# Reading a nanobody's interface with a TonB C-terminal domain

The starting design is a 125-residue nanobody modelled against a TonB C-terminal domain-containing protein from Gammaproteobacteria. All structures and effects on binding described here are computed, not measured.

Target: MAAPAPVQRQLLTSAKPKPAQVATAPQPGPVAQPPSADELLSGARRYAQLEARLDRQQRAYAKIPREKFITARTREYKYAAYMEAWRRKVEAVGKLNYPAEARNEGLSGSLLLTVRISPDGSLVDTTLRRSSGHPVLDRAAQDIVRWAAPYAPFPPDIRAEADMLVITRTWQFLDGRALAGE

Starting design: QVQLQESGGGTVQPGGSLKLSCSAAPERGLYLSLMGWFRQAPGQEREFVAGIWPGGSKTYYADSVKGRFTISRDNAMNAVYLQMNSVKAEDTAVYYCAARVYDDDGELDPNEYYWGQGTQVTVSS

Residues are numbered sequentially along each chain, not by an antibody scheme.

The binder's three CDR loops lie across the target's strands. Binder Ser33 and Arg100 meet target Glu67, binder Trp53 sits beside target Pro65, and binder Asp104 pairs with target Arg129. The framework takes part too, with Phe38 against the target's helical Tyr61 and Phe48 against its loop residue Ile64.

Each mutant of the binder is made from, and compared with, the baseline, meaning the best design so far.

## Mutant 1

Would Trp53Phe change how strongly the binder binds the target?

Result: Yes, it is predicted to bind much more strongly. In CDR2, both rings rest against target Pro65, Glu67, Arg116 and Met164, so the contacts do not explain the gain. The smaller ring may simply fit better. This mutant becomes the baseline.

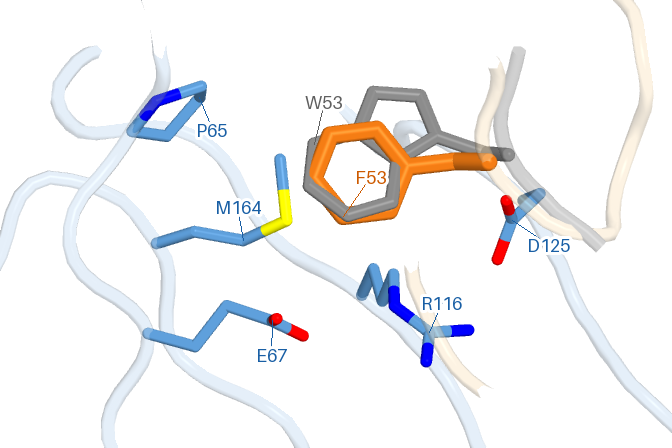
Trp53Phe with target Pro65, Glu67, Arg116 and Met164, showing the old side chain in gray, the new in orange and the target's residues in blue. In every panel, a dashed line is a polar contact in that particular model; the discussion ignores those that don't recur across predictions.

## Mutant 2

What effect does Asp104Trp have on affinity?

Result: Predicted affinity decreases sharply. This CDR3 aspartate forms a salt bridge with target Arg129. Tryptophan lies against target Leu112 and Thr168 instead, and the binder repositions. The new nonpolar contact apparently cannot repay the lost charge pair.

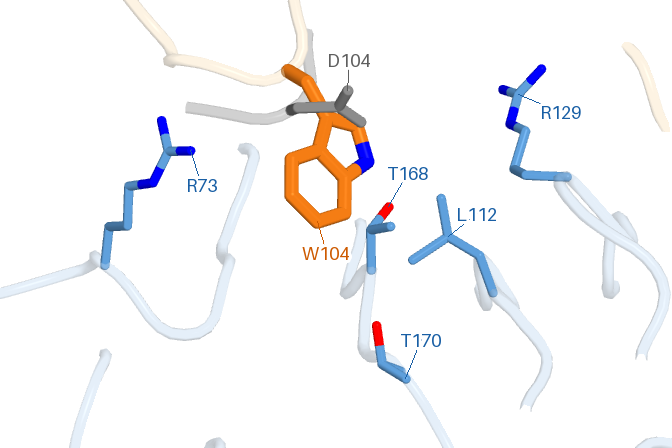
Asp104Trp with target Leu112, Arg129 and Thr168.

## Mutant 3

Does Leu34Phe/Tyr113Phe hurt binding?

Result: No, it is predicted to help. Leu34 in CDR1 only grazes target Ile64 and Glu67, whereas Phe34 settles against Ile64 and Pro65. In CDR3, removing the hydroxyl at 113 accompanies fuller contact with target Ile64, which binder Phe38 now reaches too. Better burial of this nonpolar loop is a plausible cause, though neither mutation can be credited alone. Both join the baseline.

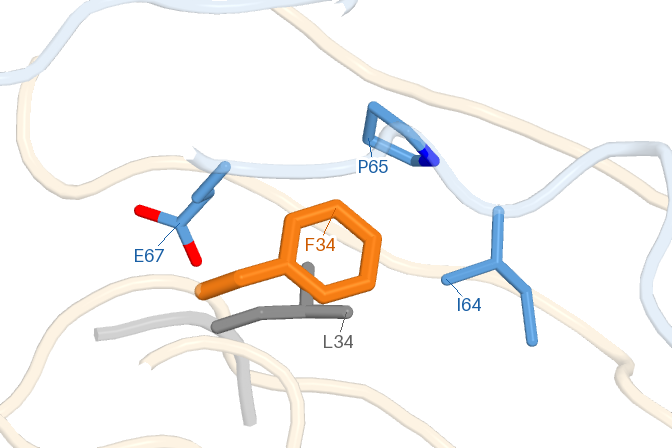
Leu34Phe with target Ile64, Pro65 and Glu67.

## Mutant 4

Does the Phe53Val/Gly106Ala mutant hold the target more tightly?

Result: Seemingly not; its modelled grip loosens. Of the ring's target partners, valine keeps only Met164, and the binder sits differently. Ala106 in CDR3 brushes target Thr71, where glycine has no lasting contact. The shortened side chain at 53 is the likelier cause, but it is not tested alone.

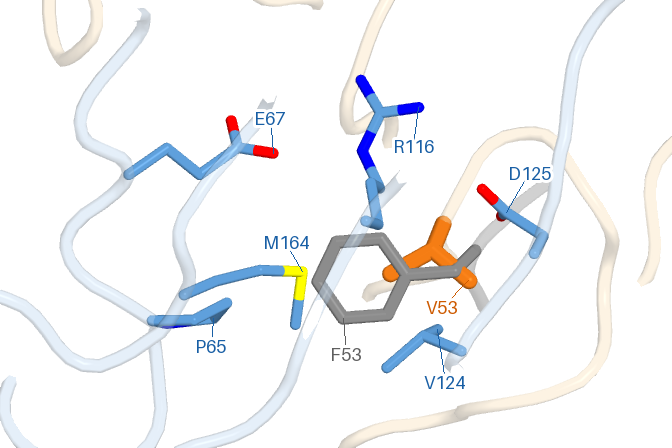
Phe53Val with target Pro65, Glu67, Arg116 and Met164.

## Mutant 5

Would Tyr31Arg/Asp104Glu make the binder bind any differently?

Result: Yes, more weakly, by prediction. Tyr31 in CDR1 leans on target Arg129, and arginine does so while bringing a like charge close. Glu104 preserves the salt bridge, but binder Tyr102 loses its packing against Arg129. Repulsion may be responsible, although the longer acid could contribute.

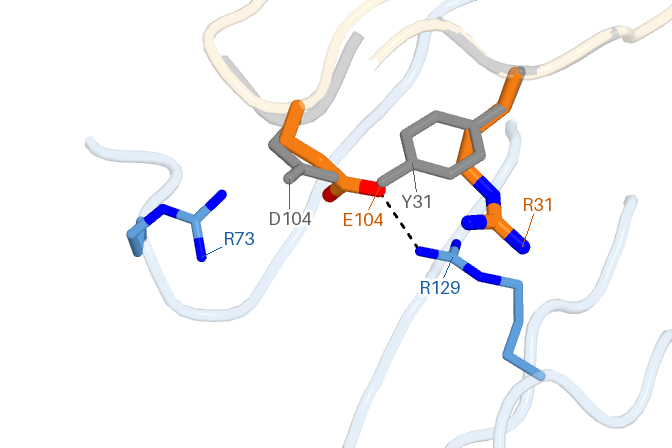
Tyr31Arg/Asp104Glu with target Arg73 and Arg129, the old binder laid onto the new pose.

## Mutant 6

How does Leu108Val affect affinity?

Result: There is no discernible effect on predicted affinity. Neither side chain at this CDR3 position stays in touch with the target, which probably explains the tolerance despite some movement of the binder. The baseline keeps leucine.

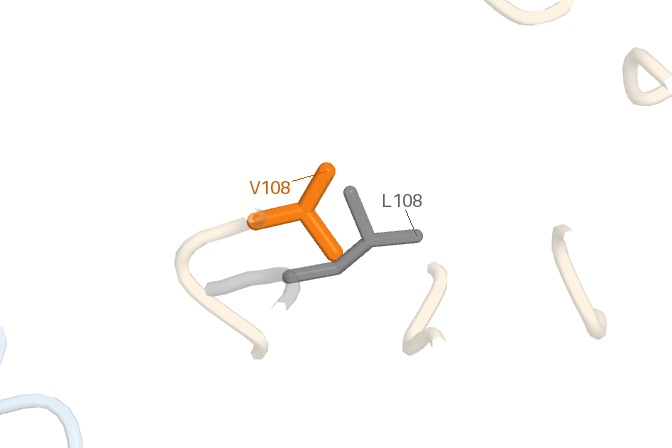
Leu108Val, with no target residue near enough to draw.

## Mutant 7

Does Pro54Thr hurt binding?

Result: Yes, predicted binding suffers badly. The CDR2 proline sits against target Arg116, which threonine hardly reaches. The binder moves, losing hydrogen bonds from its Ser33 to target Arg116 and from its Gly55 backbone to target Asp125. Proline's rigidity may hold the loop in the shape these bonds need.

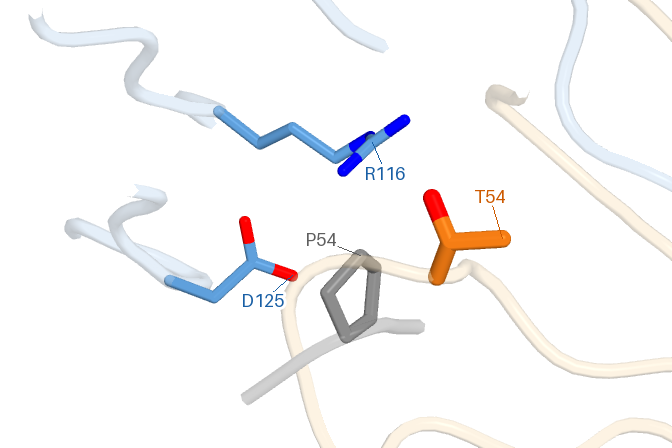
Pro54Thr with target Arg116 and Asp125.

## Mutant 8

Does the Phe113Gln mutant hold on more tightly?

Result: Seemingly not; its computed grip loosens greatly. Phenylalanine covers target Ile64, while glutamine only skims Ile64 and Tyr61. Binder Phe34 also leaves target Pro65. A polar amide seems a poor partner for this greasy patch.

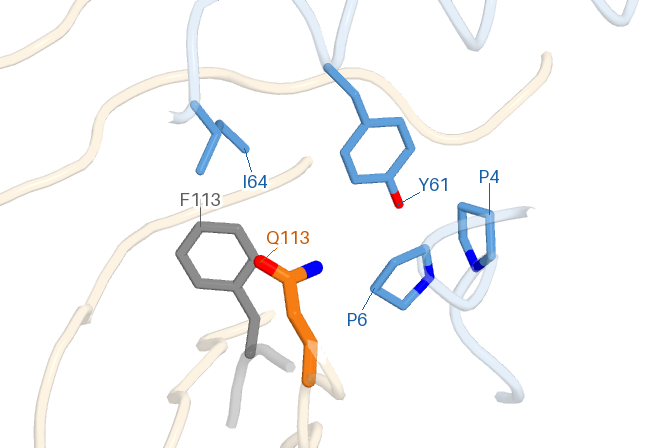
Phe113Gln with target Tyr61 and Ile64.

## Mutant 9

Would Arg100Ile alter the strength of binding?

Result: Yes, binding is predicted to be far weaker. Arg100 in CDR3 hydrogen-bonds to the backbone of target Pro65 and forms a salt bridge with target Glu67. Isoleucine can do neither. The mutant cannot be placed reliably on the target, suggesting that these bonds anchor the binder.

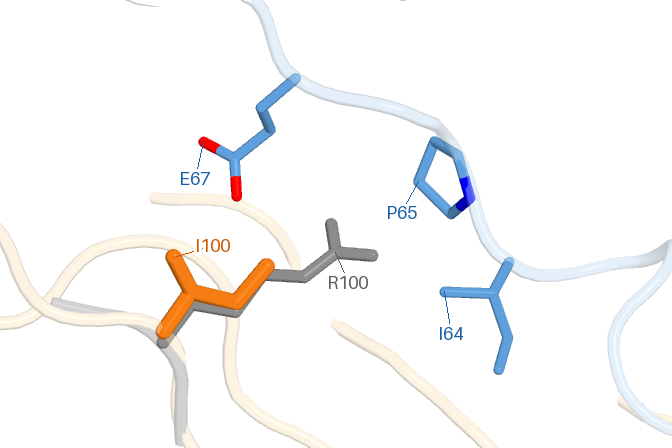
Arg100Ile with target Ile64, Pro65 and Glu67, the mutant laid onto the baseline's pose.

## Mutant 10

What does Ser33Pro do to affinity?

Result: Predicted affinity drops steeply. Ser33 in CDR1 hydrogen-bonds to target Glu67 and Arg116. Proline has no hydroxyl and constrains the backbone, either of which could matter. No trustworthy binding arrangement emerges, so the new contacts are unknown.

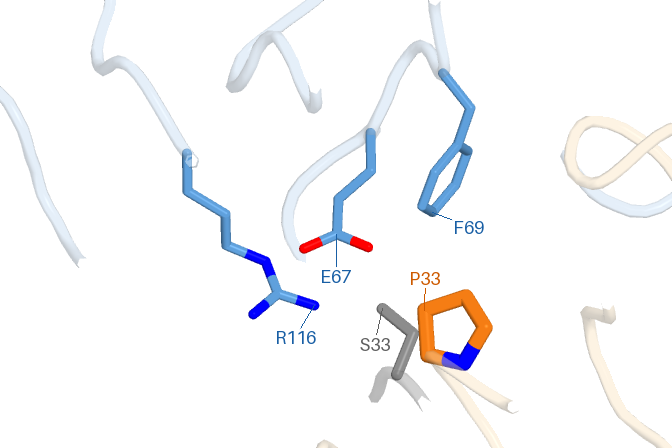
Ser33Pro with target Glu67, Phe69 and Arg116.

## Mutant 11

Does Phe113Met hurt binding?

Result: Yes, it hurts predicted binding, though less than glutamine does. Methionine makes only glancing contact with target Ile64, and binder Phe34 again loses target Pro65. Being nonpolar appears insufficient here, so the ring's shape probably matters too.

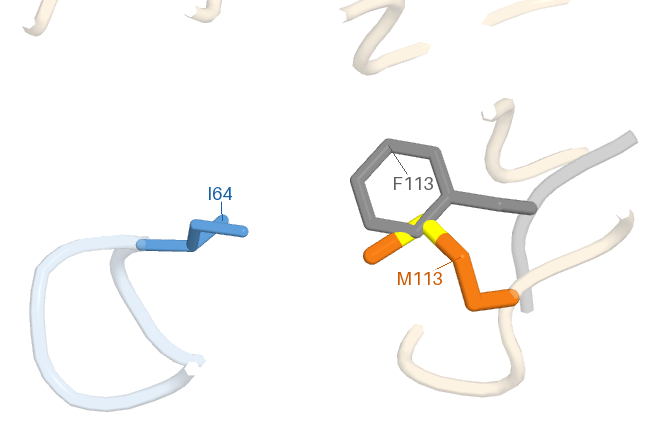
Phe113Met with target Ile64.

## Mutant 12

Does the Pro110Thr mutant hold on more tightly?

Result: Seemingly yes, in the prediction. Pro110 in CDR3 lies against target Glu67 and Phe69, whereas threonine merely brushes Phe69. The gains come elsewhere: binder Ser33 meets target Phe69, binder Asp104 meets target Leu112, and the backbone of binder Asp105 hydrogen-bonds to target Thr71. Removing proline may free CDR3 to settle closer. This mutant becomes the baseline.

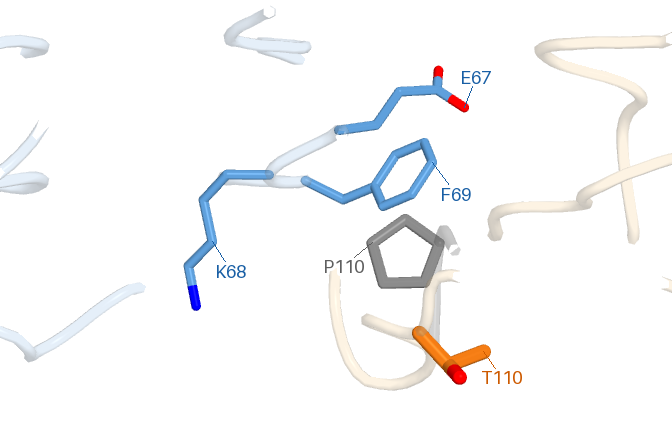
Pro110Thr with target Glu67, Lys68 and Phe69.

## Mutant 13

Would Asp105Glu/Asn111Lys leave binding any different?

Result: Yes, far weaker in the model. Glu105 gains a salt bridge with target Arg73 but gives up the backbone bond to target Thr71. Lys111 loses asparagine's hydrogen bond to the backbone of target Glu67, and binder Asp109 loses its salt bridge with target Lys68. The new charge pair apparently cannot offset this disruption of CDR3, and the blame cannot be divided.

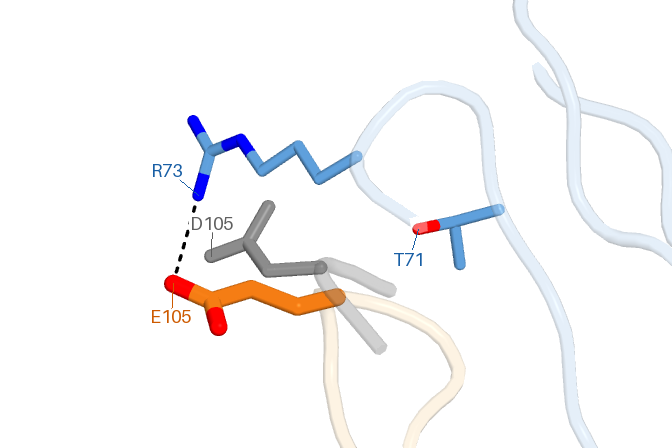
Asp105Glu with target Thr71 and Arg73.

## Mutant 14

What effect does Phe34Leu/Thr110Ser have on affinity?

Result: Predicted affinity is essentially unchanged. Leucine keeps phenylalanine's contact with target Pro65, and serine, like threonine, grazes target Phe69. Small losses at target Arg73 and Phe69 seem tolerated. Unless the mutations offset each other, the ring at 34 is dispensable here. The baseline stays.

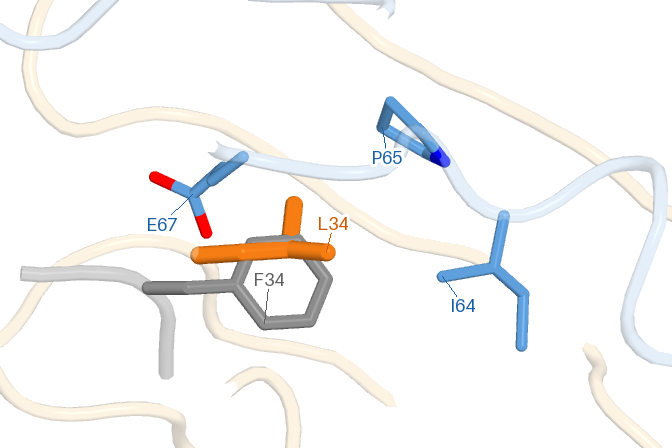
Phe34Leu with target Ile64, Pro65 and Glu67.

## Mutant 15

Does Phe53Trp hurt binding?

Result: Yes, restoring tryptophan weakens predicted binding. Its target partners match phenylalanine's, but CDR3 loses contacts with target Leu112, Arg73 and Phe69. The bulkier ring may subtly change how the binder sits, which would be consistent with Mutant 1.

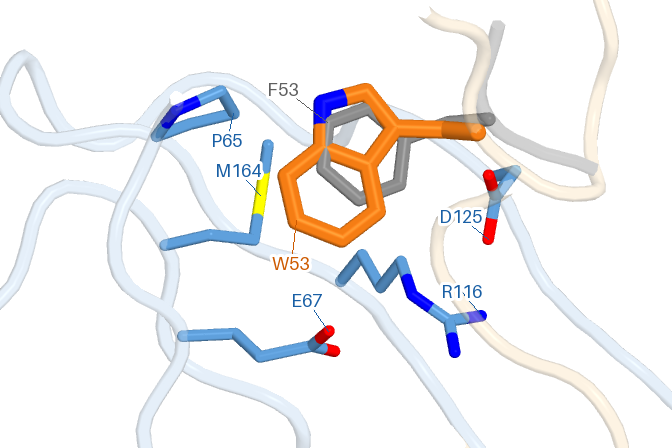
Phe53Trp with target Pro65, Glu67, Arg116 and Met164.

## Mutant 16

Does the Phe53Arg mutant hold on more tightly?

Result: Seemingly not; its predicted grip is far looser, and its placement is too uncertain to interpret. Arginine could in principle pair with target Glu67, but it would also put a charge beside target Arg116 and the nonpolar Pro65 and Met164. A neutral ring seems better suited.

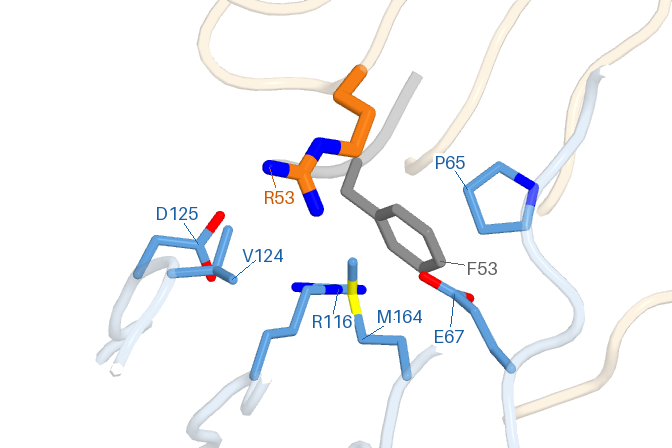
Phe53Arg with target Pro65, Glu67, Arg116 and Met164.

## Mutant 17

Would Ser33Pro/Phe113Gly change binding?

Result: Yes, it is predicted to be much weaker, with no dependable model of the complex. The mutations remove the hydroxyl that bonds to target Glu67 and Arg116 and the ring that covers target Ile64. Ser33Pro is already very damaging alone, so glycine's share is unknown.

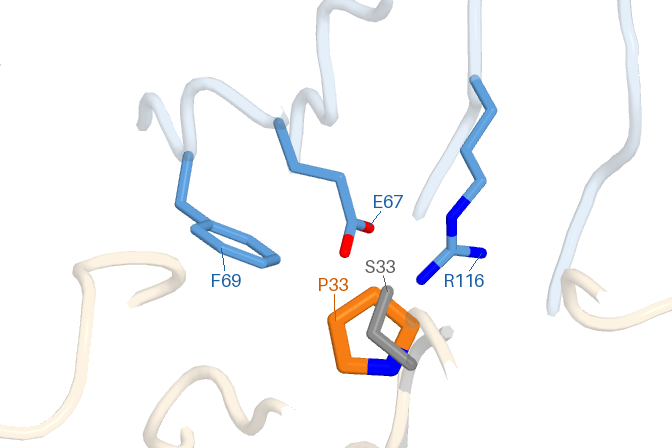
Ser33Pro with target Glu67, Phe69 and Arg116, the mutant laid onto the baseline's pose.

## Mutant 18

How does Gly55Pro/Arg100Ser affect affinity?

Result: Predicted affinity falls sharply. Pro55 in CDR2 touches target Asp125 but lacks glycine's backbone hydrogen bond to it. Ser100 scarcely reaches target Glu67 and loses both of arginine's bonds. The binder moves, and its Phe53 leaves target Arg116 and Met164. Either mutation could contribute, though Mutant 9 suggests that losing Arg100 may suffice.

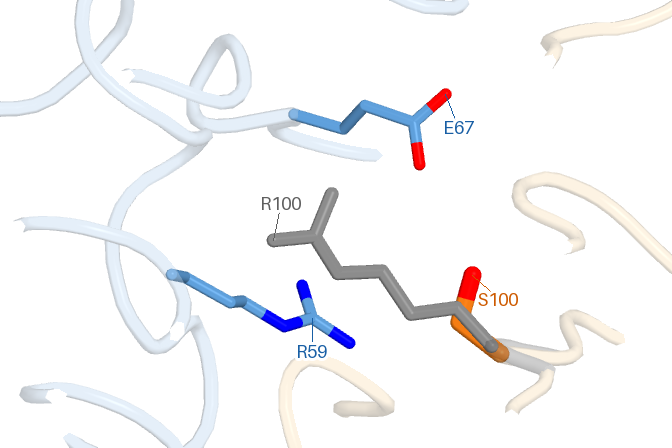
Arg100Ser with target Arg59 and Glu67, the old binder laid onto the new pose.

## The final design

The best design overall is Mutant 12, which carries Leu34Phe/Trp53Phe/Pro110Thr/Tyr113Phe. Its interface is modelled with confidence, and it is predicted to bind far more strongly than the starting design.

Final design: QVQLQESGGGTVQPGGSLKLSCSAAPERGLYLSFMGWFRQAPGQEREFVAGIFPGGSKTYYADSVKGRFTISRDNAMNAVYLQMNSVKAEDTAVYYCAARVYDDDGELDTNEFYWGQGTQVTVSS

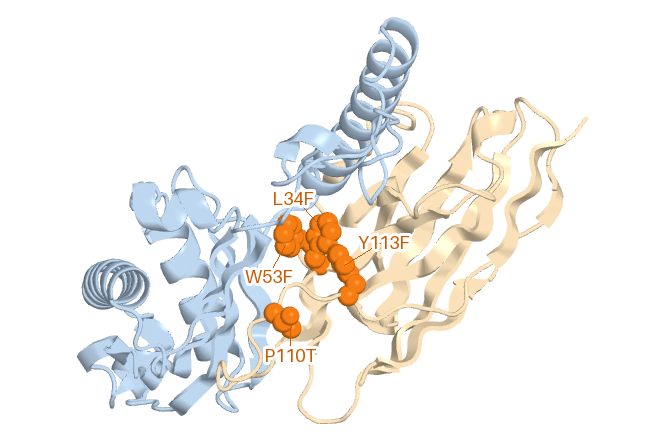
The whole final complex, with the target pale blue, the binder pale orange and the side chains that differ from the start as orange spheres.

## What this target wants from a binder

The predictions favor a polar anchor on target Glu67, supplied by binder Arg100 and Ser33, with nonpolar cover for the neighboring Ile64 and Pro65. Phenylalanine is the preferred side chain among those tried at binder positions 53 and 113, while 34 appears to accept leucine too. Binder Pro54, and possibly Gly55, seem to keep CDR2 fitted against target Arg116 and Asp125.

In CDR3, the models favor an acid at 104 facing target Arg129, and threonine or perhaps serine over proline at 110. They also support keeping Asp105 and Asn111, although these are only tested together.

The predictions argue against replacing Arg100, putting proline at 33, placing tryptophan at 104, using a larger or charged side chain at 53, and trading the ring at 113 for a flexible chain. More tentatively, they discourage a small side chain at 53 and a positive charge beside target Arg129.